Student: The target is Immunity protein 35, with this sequence: MTAAPSPNLHSVGLGTPSAPTFEQELCELVLDTAPRLFAVVQVSDEGLADADGWVVAWGFANGDGSAHVIGIDGRARLTLSSPDRAVRHFAGRPGITSRLIWLAQPGAATTSRAEAA

The starting design is a 94-residue minibinder: SLLLPKKFKTVDDAIKAIEKTLNKAAKESKKYDKKELEKEFAKVTKKMKDLLITAMEGPGSYLKIIAPAGIAVAAEVKKDGDIYLTIYRDPSLQ

Predicted structure:
Amino acid sequence: MTAAPSPNLHSVGLGTPSAPTFEQELCELVLDTAPRLFAVVQVSDEGLADADGWVVAWGFANGDGSAHVIGIDGRARLTLSSPDRAVRHFAGRPGITSRLIWLAQPGAATTSRAEAA
Amino acid sequence: SLLLPKKFKTVDDAIKAIEKTLNKAAKESKKYDKKELEKEFAKVTKKMKDLLITAMEGPGSYLKIIAPAGIAVAAEVKKDGDIYLTIYRDPSLQ
């Protein structure tokens, strides 16, 4: 255990020119708690030169293995026991393959004020 | 609400209840074109049917479709296969 000489550890220059701002702390919280994101994609003519694909739903996986899924038009909103169930709900007709595509965990976050311009 | 929470044993019976409730809502609407509303409600009913059929394969699902006129159609398929259906107006969807 290290004794801290001051209650303001943020002012000790922990890898930045200054102490992290509250905005920076919020971004770190979001990165630390971000759910696993995925899309459900349908693919036509998979394996052929003219194969095509499109997103039919977006979702995120909870820590308990369940998932929340929203159809691309925003109208269908599902809570499912697993992400794999989303592929079943968005199964294509014969000749159409449905797949989960997982996004990498985000490495950075910004506030809406910085992005809204 | 348009339909208080109600239990159904089959997809067909749940769909009949959705149709009846949405058709009544379309006839009573004063704000929307009734023919267009009926067409949109039929699409919602068909989509909920497809979702319920799939959900019966793996119970423990909650399904919600946002319909026109601020109406939500929500269903939960319990682990025992029972379907609980609710249809309501949500002021936040206006």

How does it sit on the target?

Tutor: All structures and outcomes here are computed, not measured. The binder's second strand runs along a target strand, with binder Y62, K64 and I66 making backbone hydrogen bonds to target T79, R77 and R75, respectively. Binder I66 also rests against those two arginines, and binder L63 against target L78. From the binder's second helix, L51 meets target L78 and H89, T54 hydrogen-bonds to target R85 through the backbone while leaning on R88 and H89, and E57 forms a salt bridge with target R88.

Student: With that as the running best, what does E57->K do?

Tutor: It is expected to hurt badly. The binder's glutamate pairs with target R88, and lysine puts a positive charge there instead. The mutant has no reliable placement on the target, so repulsion is an inference, though a natural one.

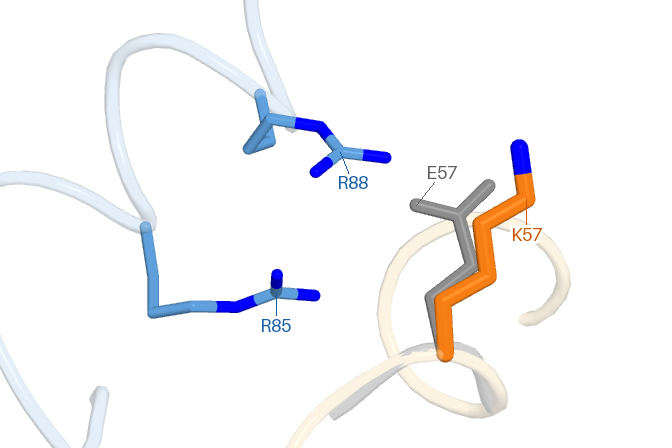
E57->K is overlaid on the starting pose near target R85 and R88, with the old side chain gray, the new one orange and target residues blue. Here and below, any dashes link polar atoms that lie close in one sampled model; the discussion ignores those that don't recur across predictions.

Student: What about L63->F + I66->L?

Tutor: That mutant ranks worse. Phenylalanine adds bulk beside target L78, and leucine shifts the branch point of the side chain lying against target R75 and R77. Either could spoil the fit, but the new contacts are uncertain.

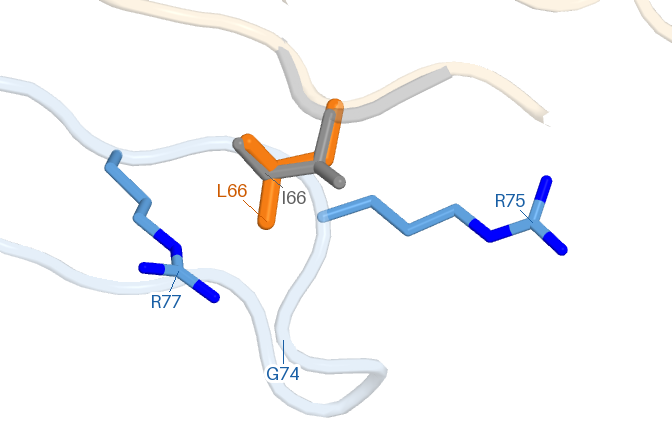
I66->L is shown on the starting pose with target G74, R75 and R77.

Student: And E40->W + L63->Y?

Tutor: The pair is predicted to destabilize the complex greatly, leaving no dependable pose. Binder E40, in the second helix, only grazes target R75, while binder L63 sits against target L78. An aromatic ring at 63 may be too large, but neither mutant with one changes that position alone.

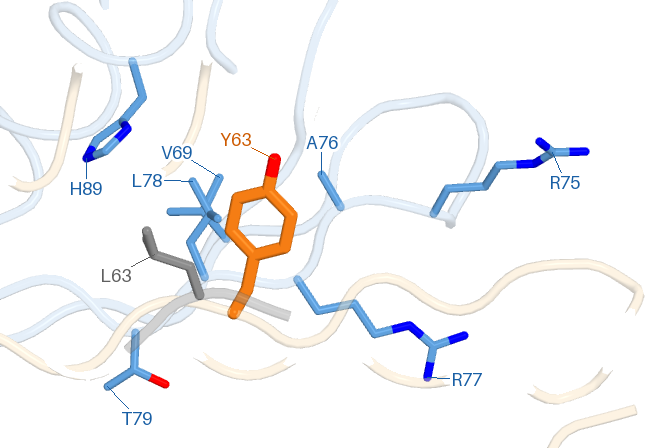
L63->Y is laid onto the starting pose among target residues including R77, L78, T79 and H89.

Student: How does A55->V + E57->Q fare?

Tutor: By the model, it is far less likely to bind. Glutamine lacks the charge for the salt bridge to target R88, and valine enlarges a helix residue that just brushes target R85 and H89. The bound arrangement is unresolved, and either mutation could be responsible.

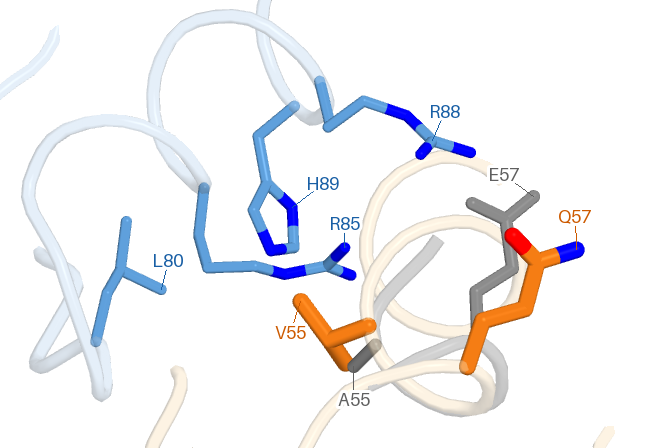
A55->V + E57->Q appears on the starting pose with target L80, R85, R88 and H89.

Student: What happens with L51->Q?

Tutor: It ranks far worse. The binder's leucine lies against target L78 and H89, and glutamine is similar in size but polar. The model cannot place this mutant with confidence, but the result suggests that this patch needs a hydrophobic partner.

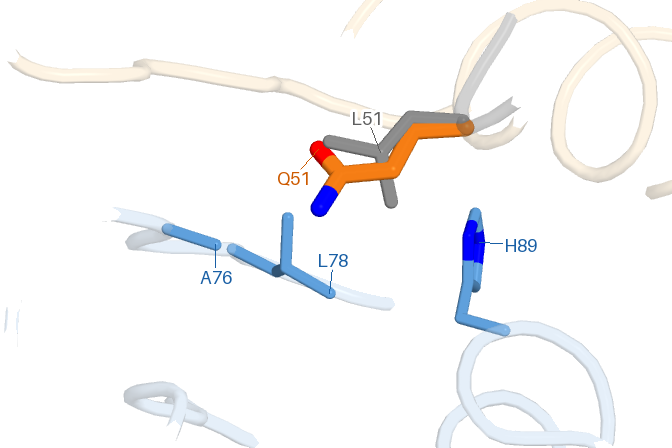
L51->Q is superimposed on the starting pose beside target A76, L78 and H89.

Student: And I65->E?

Tutor: This is expected to hurt a great deal. Binder I65 has only a glancing contact with target R75, and the mutant has no trustworthy pose, so contacts don't explain the loss. Perhaps the isoleucine helps hold the binder's second strand in place, which a charged residue would do poorly.

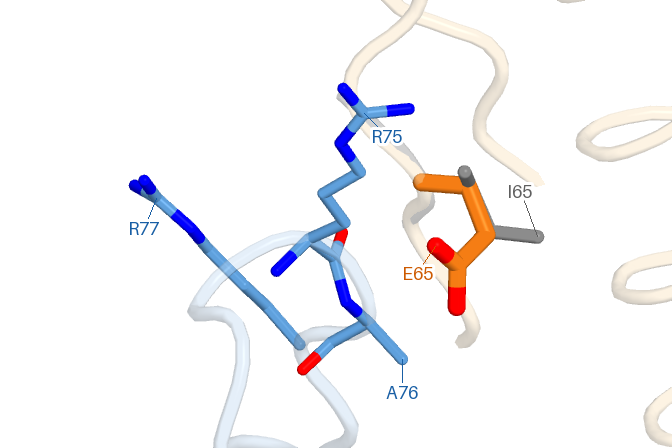
I65->E is drawn on the starting pose with target R75, A76 and R77.

Student: What comes of E40->W + L51->Y?

Tutor: Binding becomes much less likely, by the model, and no clear pose emerges. Tyrosine may crowd the spot that leucine fills against target L78 and H89. The tryptophan near target R75 could also contribute, since it never appears alone.

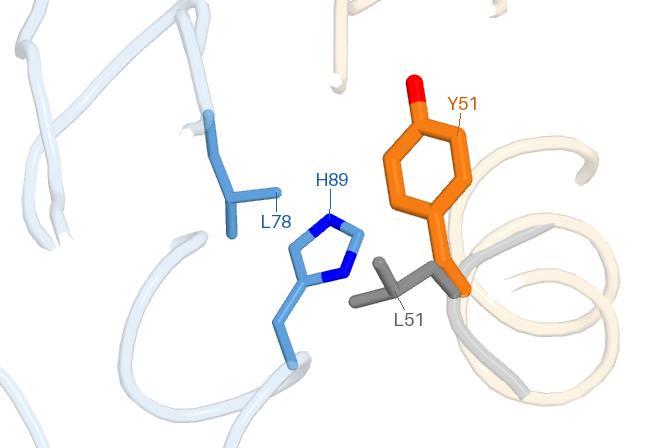
L51->Y is set on the starting pose next to target L78 and H89.

Student: How about Y62->K?

Tutor: It ranks better and becomes the running best. Both residues make the same backbone hydrogen bond with target T79, so the strand pairing survives a very different side chain. That unchanged contact doesn't account for the gain.

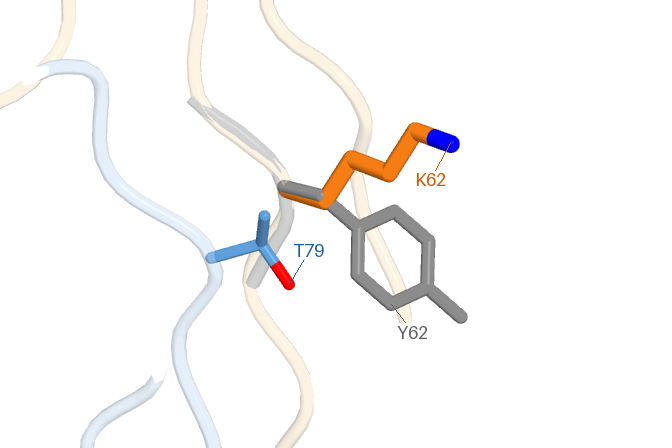
Y62->K is shown with target T79.

Student: Keeping K62, what does K64->E do?

Tutor: It is predicted to stabilize the complex, and it is carried forward too. The backbone hydrogen bond to target R77 stays. A negative side chain plausibly suits this arginine-rich stretch better than a positive one, although no new salt bridge appears.

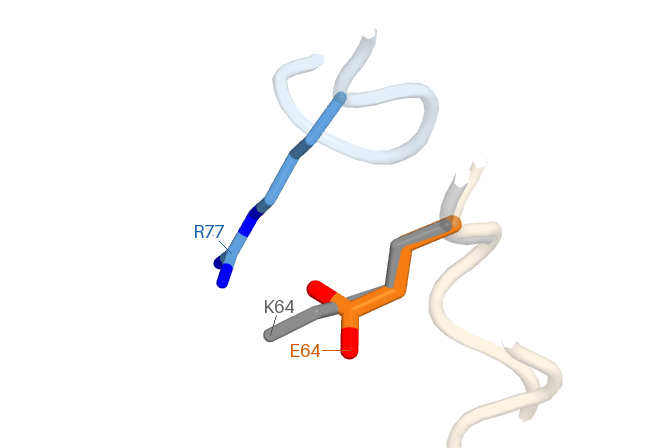
K64->E is shown beside target R77.

Student: On that background, what about A55->Y + E57->L?

Tutor: This mutant ranks far below the running best. Leucine cannot form the salt bridge to target R88, and tyrosine puts a large ring where alanine skims target R85 and H89. Its pose is uncertain and the effects can't be separated, but the result fits the other losses of binder E57.

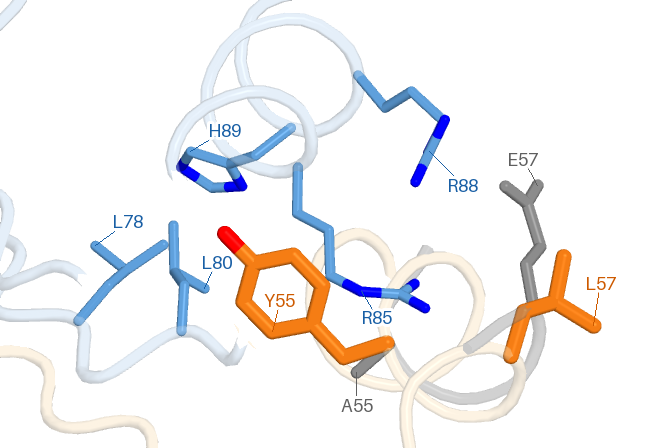
A55->Y + E57->L is drawn with target L78, L80, R85, R88 and H89.

Student: And I66->E?

Tutor: It is expected to hurt. Glutamate keeps the backbone hydrogen bond and the packing with target R75, but loses isoleucine's contact with target R77. Arginines have hydrocarbon stems as well as charged tips, and here a snug nonpolar fit seems to matter more than opposite charge.

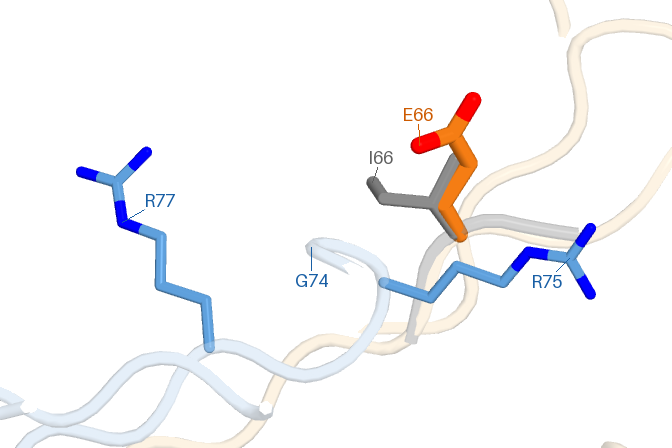
I66->E appears with target G74, R75 and R77.

Student: What does G58->S do?

Tutor: The ranking stays about level, so the running best keeps glycine. Serine in this binder loop settles against target R85, which glycine hardly reaches, and binder E57 gains a salt bridge to the same arginine. Extra contacts don't necessarily improve a prediction.

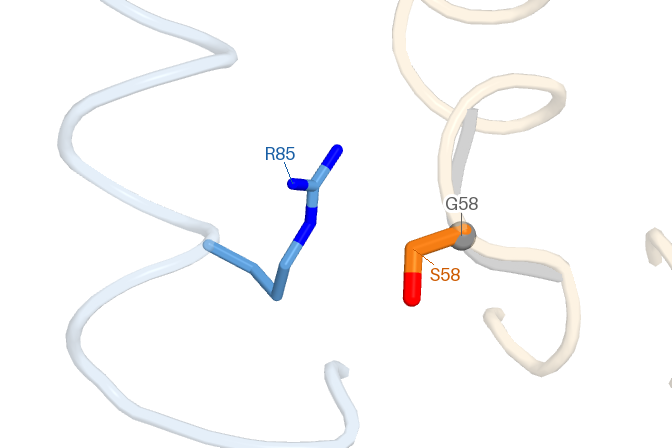
G58->S is shown next to target R85.

Student: How does L3->I + T54->A come out?

Tutor: It is predicted to destabilize the complex severely. Binder position 3, in a loop, has no lasting contact with the target either way. Alanine at 54 retains the backbone hydrogen bond to target R85 and the contact with H89, but no longer reaches R88. That makes T54->A the likelier cause, though it isn't isolated.

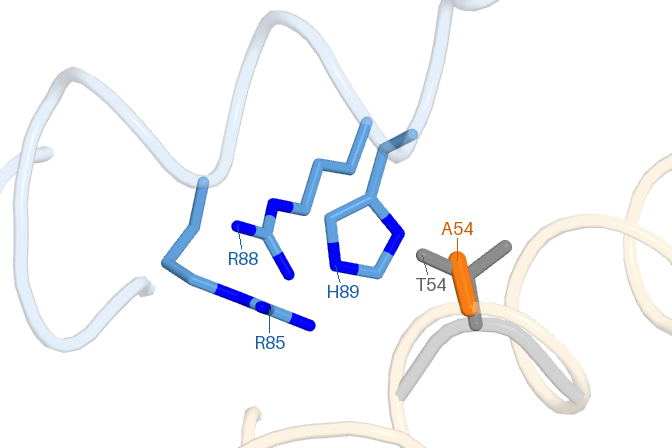
T54->A is drawn with target R85, R88 and H89.

Student: And L93->M?

Tutor: No real difference is expected, and it isn't kept. The leucine, in a loop at the binder's end, only brushes target R77, and methionine makes no consistent contact, so there seems little to lose.

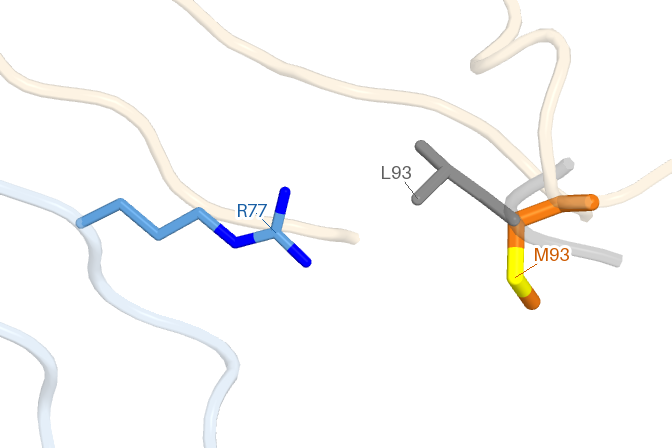
L93->M is shown with target R77.

Student: What about S61->A + A72->V?

Tutor: Together they are expected to help, and both join the running best. Binder position 61 lightly touches target T79 and L80 before and after, while position 72, in the third strand, makes no sustained target contact. The contacts leave the gain unexplained. More hydrophobic side chains might firm up the binder's fold, but neither mutation can be credited alone.

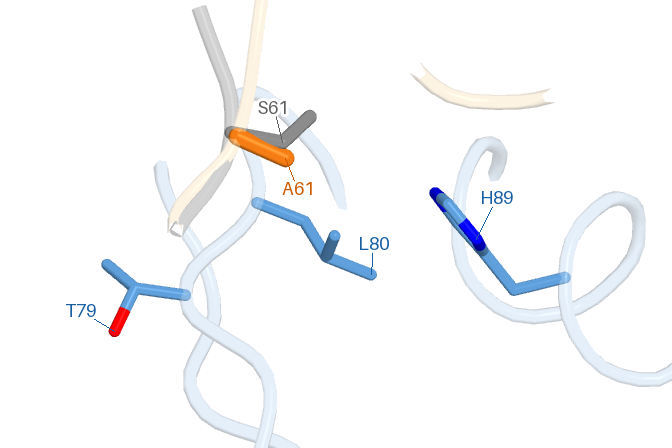
S61->A appears beside target T79, L80 and H89.

Student: From there, what does T54->W do?

Tutor: It ranks much worse. Tryptophan lies against target L80, R85 and H89, but the hydrogen bond to R85 and the contact with R88 disappear. Binder L63 also comes away from target L78, suggesting that the big ring pries the interface apart.

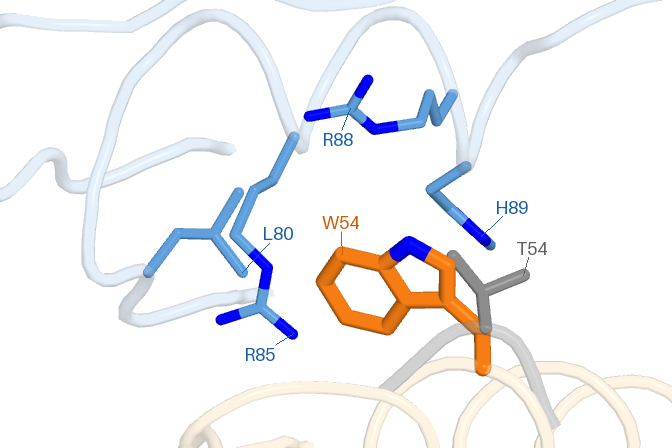
T54->W is shown among target L80, R85, R88 and H89.

Student: Which design is best overall?

Tutor: The one carrying S61->A + Y62->K + K64->E + A72->V, which ranks far better than the start and has a confidently predicted interface. Its sequence is: SLLLPKKFKTVDDAIKAIEKTLNKAAKESKKYDKKELEKEFAKVTKKMKDLLITAMEGPGAKLEIIAPAGIVVAAEVKKDGDIYLTIYRDPSLQ

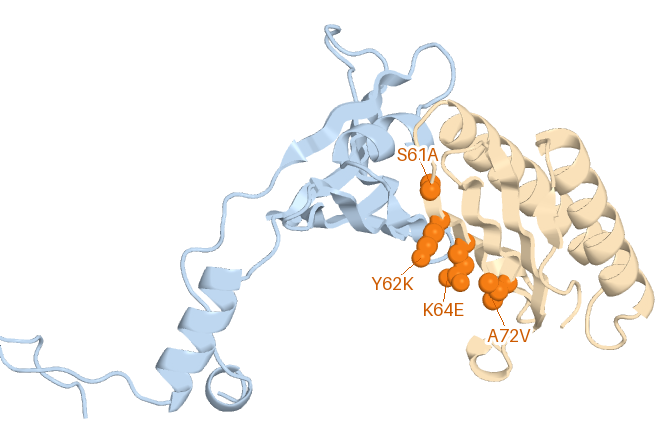
The whole final complex is shown with the target pale blue, the binder pale orange and the side chains that differ from the start as orange spheres.

Student: So what does this target want from a binder?

Tutor: The predictions favor a strand that pairs with target T79, R77 and R75 through the backbone of binder positions 62, 64 and 66. They prefer lysine to tyrosine at 62, glutamate to lysine at 64, and isoleucine at 66. They also favor leucines at binder 51 and 63 against target L78, and a compact threonine at 54 against the target helix. Glutamate is favored at binder 57, near target R88, although that salt bridge isn't among the final design's main contacts. With little or no target contact, binder I65 and the pairing of A61 with V72 are favored too.

In the binder, they argue against a positive charge at 57, a polar residue at 51, glutamate at 65 or 66, and bulk at 54. Aromatic rings at 51, 55 or 63 and alanine at 54 also look unfavorable, though that evidence comes only from combined mutations.